# Minibinder design against a Micrococcales N-acetyltransferase

The target is an N-acetyltransferase from Micrococcales, possibly a single domain of the full protein.

Target sequence: MEITVVHDPDLELFEARSSAGDRVGDVTYRRDGDVWDLVGTHVPPELGGRGIASAMLRDVLAQIRAVDGKVRPTCPFVVAYLDRHPDEATRV

Starting minibinder: NLLRRRRERRYRVREFEYYIVVEGDKVTLTVISGNFSDTFDDEVDPDEILELLIDIYLAARGGNSEEDEEDIEAIREIVRELREAIEELRRRQ

Folding the sequences together gives this model.
């Protein structure tokens, strides 16, 4: 499944949407300057499966890199992901 | 009534809750904590699910201890139950 990840700075989250436009997940964060503390990763039960959480996070990390952001991984899924893919973020 | 039968098994390891749901011709595993949730369907390889669940558990714990080994074995049992549910579903066909 292809997804599009849209940043909503007012809600402090990134929202993943399917090609049909349905919400399929989100990553929530808190900002401290250039540090993005990724605090939650959620994929609803009816839309789970086949690595949506990983694909969503990969896109989120790319968007943070594009603005020279740093990542603090508070969410355990993000910790596990960055342990396996250390080059996808500047981790703090 | 075969059309609407839904069975749910519920497990907990530390702050993580796990739900195995069998409904109709589908089996899913849902993992929930305060800051993480995801659902895996029966098309995902249970061995890949196990590796991910162990990695997430260890990341939340910050290390290994004797208590971690018991928790990891509990996670292995949950994934074993998932595999058995998938096999049972296949036998109905």
């Amino acid at each position: 499944m292809e997804i599009t990840v849209v940043h909503d700075p007012d809600l402090e989250l990134f929202e993943a949407r399917s090609s049909a436009g349905d919400r399929v997940g989100d990553v929530t964060y808190r900002r401290d300057g250039d540090v993005w503390d990724l605090v939650g990763t959620h994929v609803p039960p009816e839309l789970g499966g086949r690595g949506i959480a990983s694909a969503m996070l990969r896109d989120v990390l790319a968007q943070i890199r594009a603005v020279d952001g740093k990542v603090r991984p508070t969410c355990p899924f993000v910790v596990a992901y960055l342990d396996r893919h250390p080059d996808e973020a500047t981790r703090v | 009534n075969l059309l609407r039968r839904r069975r749910e098994r519920r497990y907990r390891v530390r702050e993580f809750e796990y739900y195995i749901v069998v409904e109709g011709d589908k089996v899913t595993l849902t993992v929930i904590s305060g800051n993480f949730s995801d659902t895996f369907d029966d098309e995902v390889d249970p061995d890949e699910i196990l590796e991910l669940l162990i990695d997430i558990y260890l990341a939340a714990r910050g290390g290994n201890s004797e208590e971690d080994e018991e928790d990891i074995e509990a996670i292995r049992e949950i994934v074993r139950e998932l595999r058995e549910a998938i096999e049972e579903l296949r036998r109905r066909q």

All structures and effects on binding described here were predicted by a model, and none was measured in a laboratory.

Round 1. The edits F36L, D38L, E43Q and A59K together ranked far worse than the starting design. On the binder's fourth strand, Phe36 had rested against target Thr41 and Phe77, and Asp38 against target Val43. Binder Glu43, in a loop, had formed a salt bridge with target Arg50, while Ala59 on the binder's first helix had sat against target Pro76 and Val79. The variant could not be placed reliably on the target. Losing an aromatic ring or putting a long, charged lysine against nonpolar residues could have hurt, but the edits could not be separated. The starting sequence remained the working design.

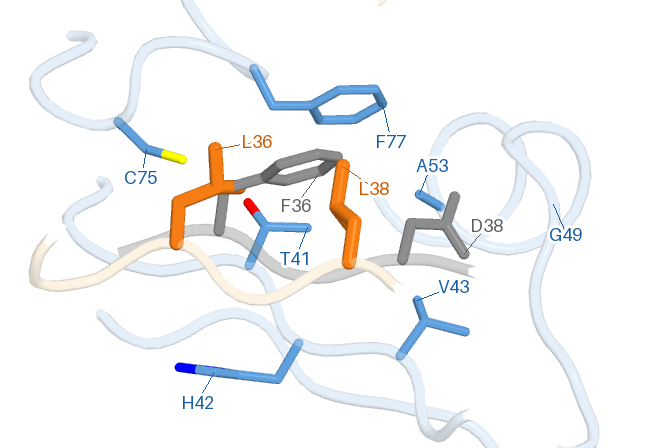
Binder edits D38L and F36L near target Thr41, Val43 and Phe77, with old side chains in gray, new ones in orange and target residues in blue. These views use one predicted model apiece and draw its polar contacts as dashes; the description keeps to bonds found in a majority of the models.

Round 2. With D41F and A59L, the design ranked far worse and had no dependable binding mode. Binder Asp41, in a loop, had only grazed target Gly49. Leucine preserved the nonpolar character of binder Ala59 but added bulk, so the space beside target Pro76 and Val79 may have been too tight. The new phenylalanine could also have been responsible, and neither edit was kept.

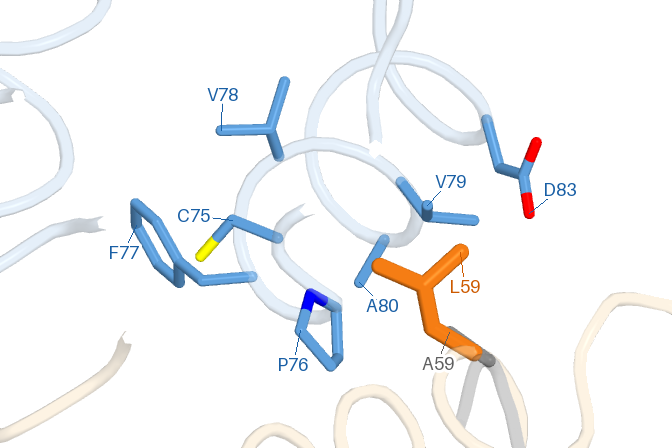
Binder edit A59L, laid onto the earlier design's pose, beside target Pro76, Phe77, Val79 and Ala80.

Round 3. Combining N35W, F36L, E43P and A59N made the modelled interaction much weaker. Binder Asn35, in the loop before the fourth strand, had shared a backbone hydrogen bond with target Thr41. Tryptophan added a large ring there, proline removed the charge facing target Arg50, and binder positions 36 and 59 again lost their original side chains. The model found no convincing arrangement of the two chains, so the cause stayed open and the edits were dropped.

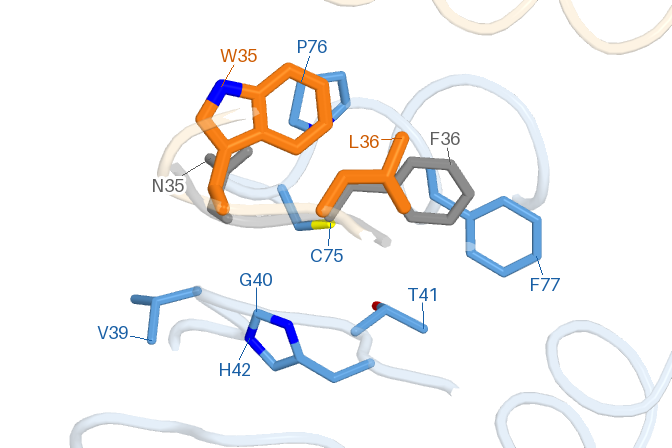
Binder edits N35W and F36L, laid onto the earlier design's pose, near target Thr41, Pro76 and Phe77.

Round 4. The pair G34P and F36Y ranked better and became the working design. Binder Pro34 only brushed target His42, as the glycine had. Tyr36 kept an aromatic ring against target Phe77, although it lost the contact with target Thr41. Farther along the strand, binder Thr39 gained a hydrogen bond to the backbone of target Pro45. Proline restricts a backbone that glycine leaves flexible, so it may have steadied the loop leading into the strand, but neither edit was tested alone.

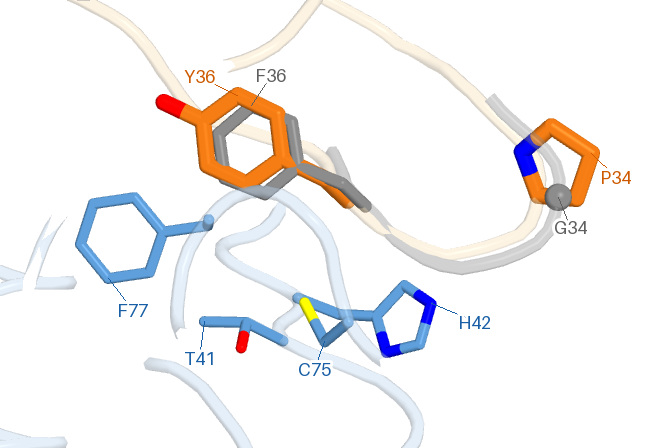
Binder edits F36Y and G34P with target Thr41, His42, Cys75 and Phe77.

Round 5. The edit E43S strengthened the modelled interaction and was carried forward. In the working design, binder Glu43 had already lost its salt bridge and made only glancing contact with target Arg50. Serine did the same, so the contacts did not explain the gain. The result suggested that this loop did not need a negative charge there.

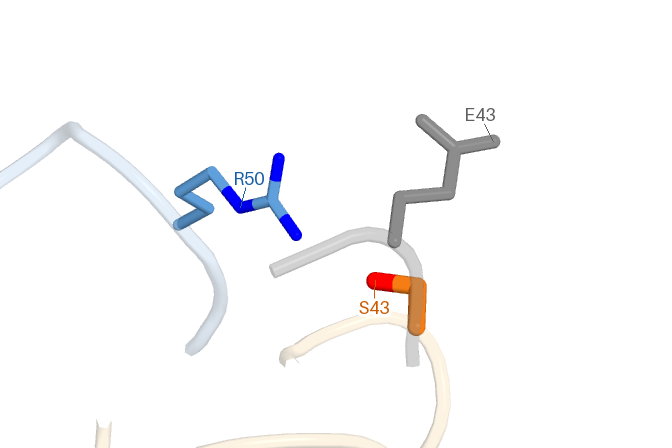
Binder edit E43S and target Arg50.

Round 6. A design carrying T39V and A59D ranked far worse, with no trustworthy placement on the target. Binder Thr39 had lain against target Pro45 and Gly48 and shared a backbone hydrogen bond with target Gly49. Valine has nearly the same shape but lacks the hydroxyl, which may matter beside a loop with exposed backbone groups. Aspartate at binder position 59 put a charge where alanine had met target Pro76 and Val79. Either could have been costly, and both were discarded.

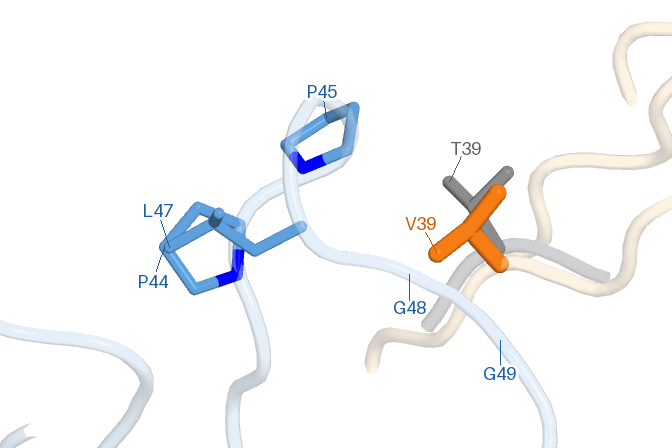
Binder edit T39V, laid onto the earlier design's pose, beside target Pro45, Gly48 and Gly49.

Round 7. The modelled interaction became much weaker with N35L and T39D, and the binder's position was left uncertain. Binder Asn35 had been hydrogen bonding to the backbone of target Val39 as well as pairing with target Thr41, and leucine has no polar side chain to offer. Aspartate at binder position 39 may have been poorly suited to the backbone carbonyls around target Pro45 and Gly48. The round did not distinguish these effects, and the working design stood.

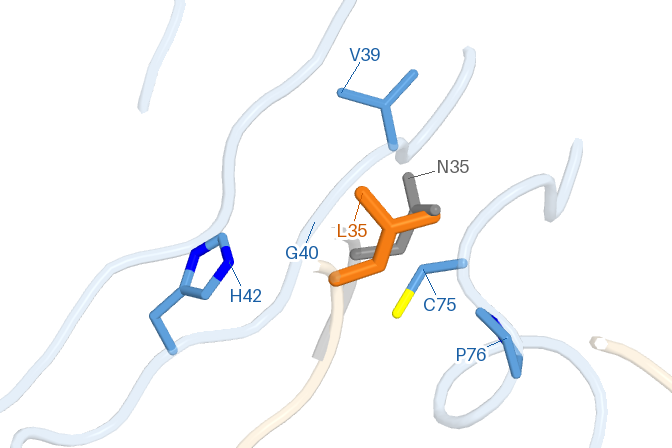
Binder edit N35L near target Val39, Gly40, Cys75 and Pro76.

Round 8. The set P34I, S37R, D55K and I56T ranked far worse and was rejected. Binder Pro34 had been at the fringe of target His42. Binder Ser37 had paired its backbone with target Thr41 and Val43 and hydrogen bonded to His42. On the binder's first helix, Asp55 had formed a salt bridge with target Arg84, and Ile56 had covered target Pro76 and Phe77. No reliable complex emerged. Lysine would be expected to repel Arg84, and threonine offers less nonpolar surface than isoleucine, so both the strand and the helix could have suffered.

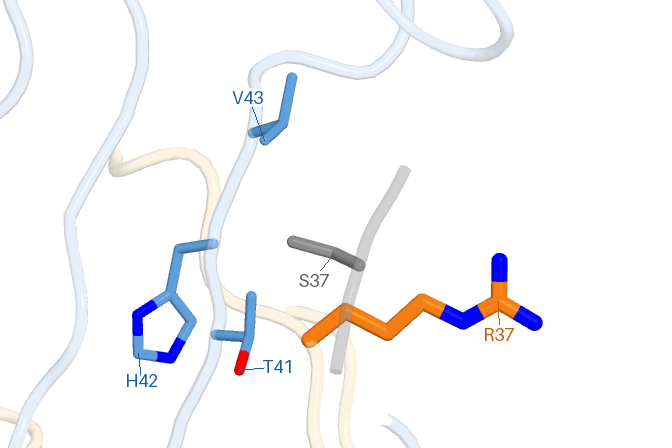
Binder edit S37R with target Thr41, His42 and Val43.

Round 9. On its own, S33K ranked far worse and left the model unsure where the binder belonged. Binder Ser33, on the third strand, had only skimmed target His42, which did not account for so large a loss. A long, charged side chain may have crowded the interface or disturbed the adjoining loop. Serine was retained.

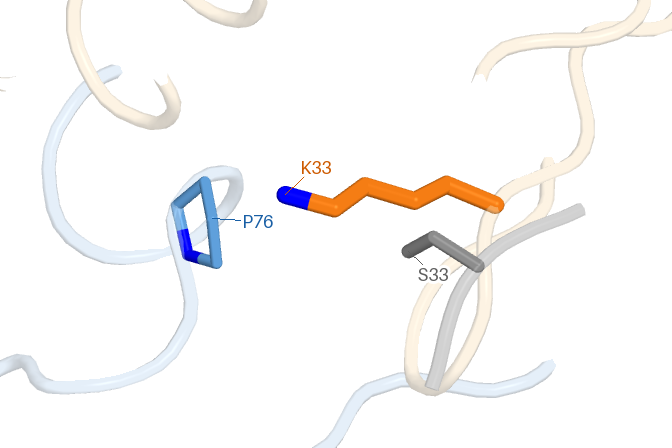
Binder edit S33K and target Pro76.

Round 10. The edit N35M made the modelled interaction stronger and joined the working design. Binder Met35 kept the backbone hydrogen bond with target Thr41 and gave up the asparagine's bond to the backbone of target Val39. In exchange, it settled against target Thr74, Cys75 and Pro76. Its flexible, unbranched side chain probably let it fit this largely nonpolar patch. Tryptophan and leucine had appeared here only alongside other edits, so it remained unclear whether their shapes were unsuitable.

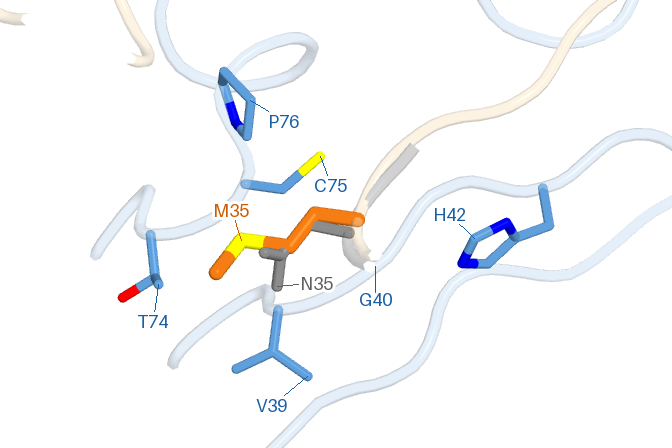
Binder edit N35M with target Val39, Thr74, Cys75 and Pro76.

Round 11. With L89A, the ranking was essentially unchanged. Neither leucine nor alanine at this position on the binder's second helix made lasting contact with the target. Elsewhere, binder Asp41 came to rest against target Gly49, without evident benefit. The working design kept Leu89.

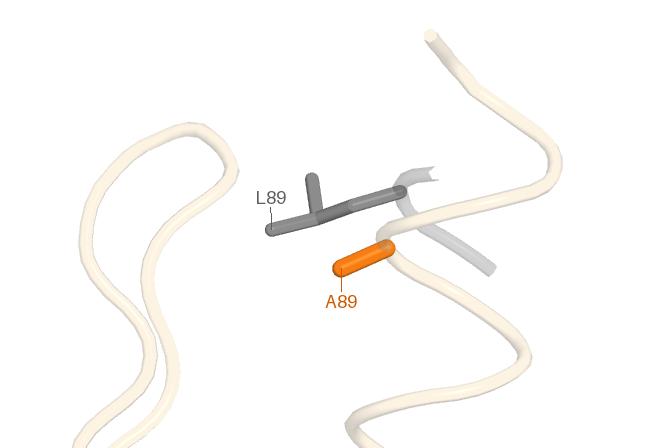
Binder edit L89A, with no target residue close enough to be drawn.

Round 12. The edit D38I weakened the modelled interaction sharply and was not kept. Binder Asp38 had lain against target Val43, and the isoleucine variant could not be docked with confidence. Isoleucine generally suits both strands and valine neighbors, so that contact did not explain the result. The site may have needed a smaller or more polar side chain, an inference also consistent with the leucine variant in round 1.

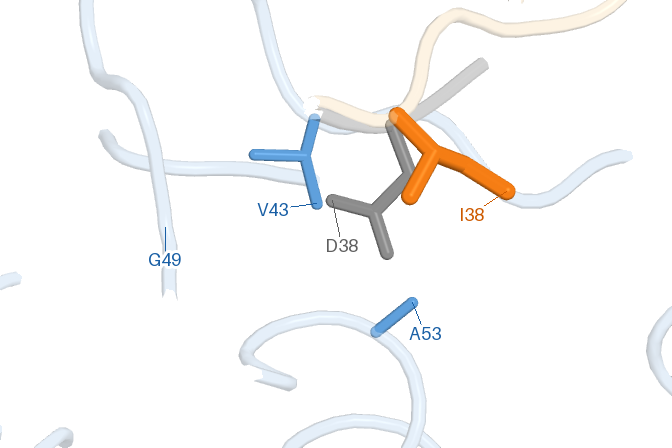
Binder edit D38I, laid onto the earlier design's pose, near target Val43, Gly49 and Ala53.

Round 13. Together, Y36R, S37T, D41L and V44I ranked far worse. Arginine replaced the binder ring that had met target Phe77, and threonine added a branch at binder Ser37, in the middle of the pairing with target Thr41 and Val43. In the binder's loop, Asp41 had been marginal to target Gly49, and Val44 had no persistent partner. The strand edits were the more obvious suspects, but without a credible complex this was only an inference. None was adopted.

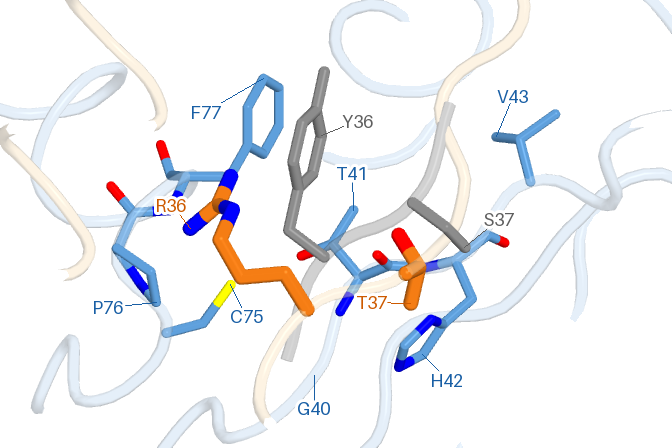
Binder edits S37T and Y36R, laid onto the earlier design's pose, with target Thr41, His42, Val43 and Phe77.

Round 14. The combination S37D, T39I, E51K and A60I also ranked far worse, and its binding mode was unresolved. It removed the hydroxyls from binder Ser37 and Thr39, which had hydrogen bonded to target His42 and the backbone of target Pro45, respectively. On the binder's first helix, it reversed the charge of Glu51 at the edge of target Arg84 and enlarged Ala60 against target Pro76. Lost hydrogen bonds, repulsion and crowding were all plausible causes. The working design was unchanged.

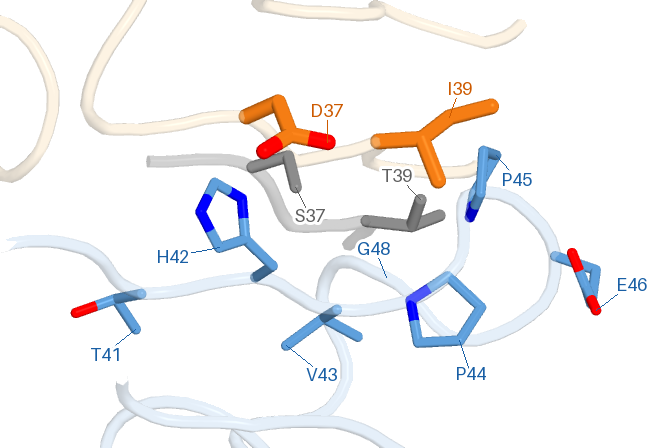
Binder edits S37D and T39I beside target Thr41, His42, Val43, Pro45 and Gly48.

Round 15. The edits S37M and T39R gave a much weaker modelled interaction, although the binder still had a defined position. Binder Met37 kept the backbone pairing with target Thr41 and Val43 and leaned on target His42 and Pro45, but lost the hydrogen bond to His42. Binder Arg39 preserved the threonine's contacts with target Pro45, Gly48 and Gly49 and added packing against Pro45. The lost bond, or the cost of confining long side chains, may have outweighed the extra surface. Both edits were set aside.

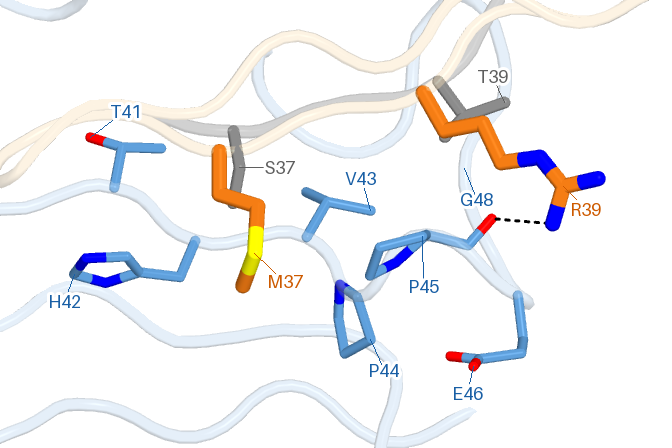
Binder edits S37M and T39R beside target His42, Val43, Pro45 and Gly48.

Round 16. The design with I32T, I49T, E51D and E66P ranked better, and all of these edits were kept. Binder positions 32 (third strand), 49 (first helix) and 66 (second helix) had no consistent target contact before or after. Binder Asp51 stayed on the periphery of target Arg84, as the glutamate had. The contacts did not explain the gain, which may have come from the binder's own fold and could not be credited to any one edit.

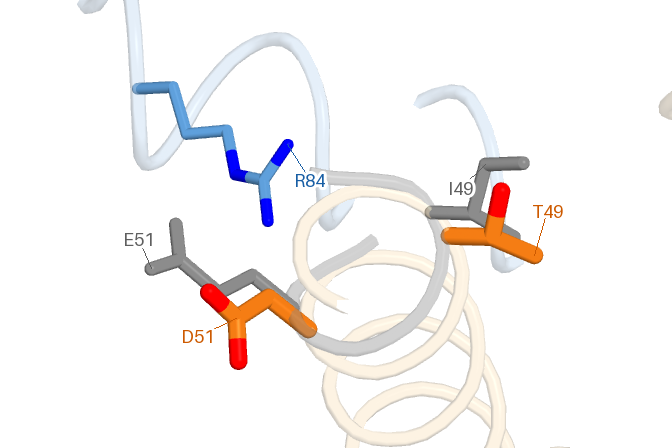
Binder edits E51D and I49T with target Arg84.

The round 16 design was the best overall. It carried I32T, G34P, N35M, F36Y, E43S, I49T, E51D and E66P, ranked far better than the start, and had a confidently predicted interface.

Final sequence: NLLRRRRERRYRVREFEYYIVVEGDKVTLTVTSPMYSDTFDDSVDPDETLDLLIDIYLAARGGNSPEDEEDIEAIREIVRELREAIEELRRRQ

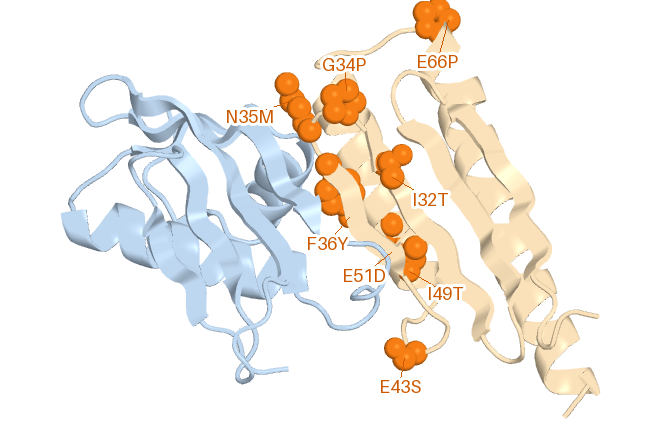
The whole final complex, with the target in pale blue, the binder in pale orange and side chains that differ from the start as orange spheres.

The predictions favored a binder that paired its backbone with the target strand at Thr41 and Val43, using binder Met35 and Ser37, and continued to target Gly49 through binder Thr39. Target His42 made hydrogen bonds with binder Ser37 and the backbone of binder Pro34. Small polar side chains were favored at binder positions 37 to 39, although only Asp38 was tested in isolation.

The target's nonpolar patch favored a flexible methionine at binder position 35, against target Thr74 and Pro76, and an aromatic ring at position 36, against target Phe77. The binder's first helix completed the cover, with Leu52 and Ile56 on target Phe77, Ile56 and the small Ala59 and Ala60 on target Pro76, and Ala59 also on target Val79. Binder Asp55 supplied the negative charge for target Arg84, whereas a salt bridge to target Arg50 was dispensable.

The clearest things to avoid, by these predictions, were lysine at binder position 33 and isoleucine at 38. Every variant that replaced binder Ser37, Thr39 or Ala59 also ranked far worse, always in company with other edits, so the predictions favored leaving those side chains as they were.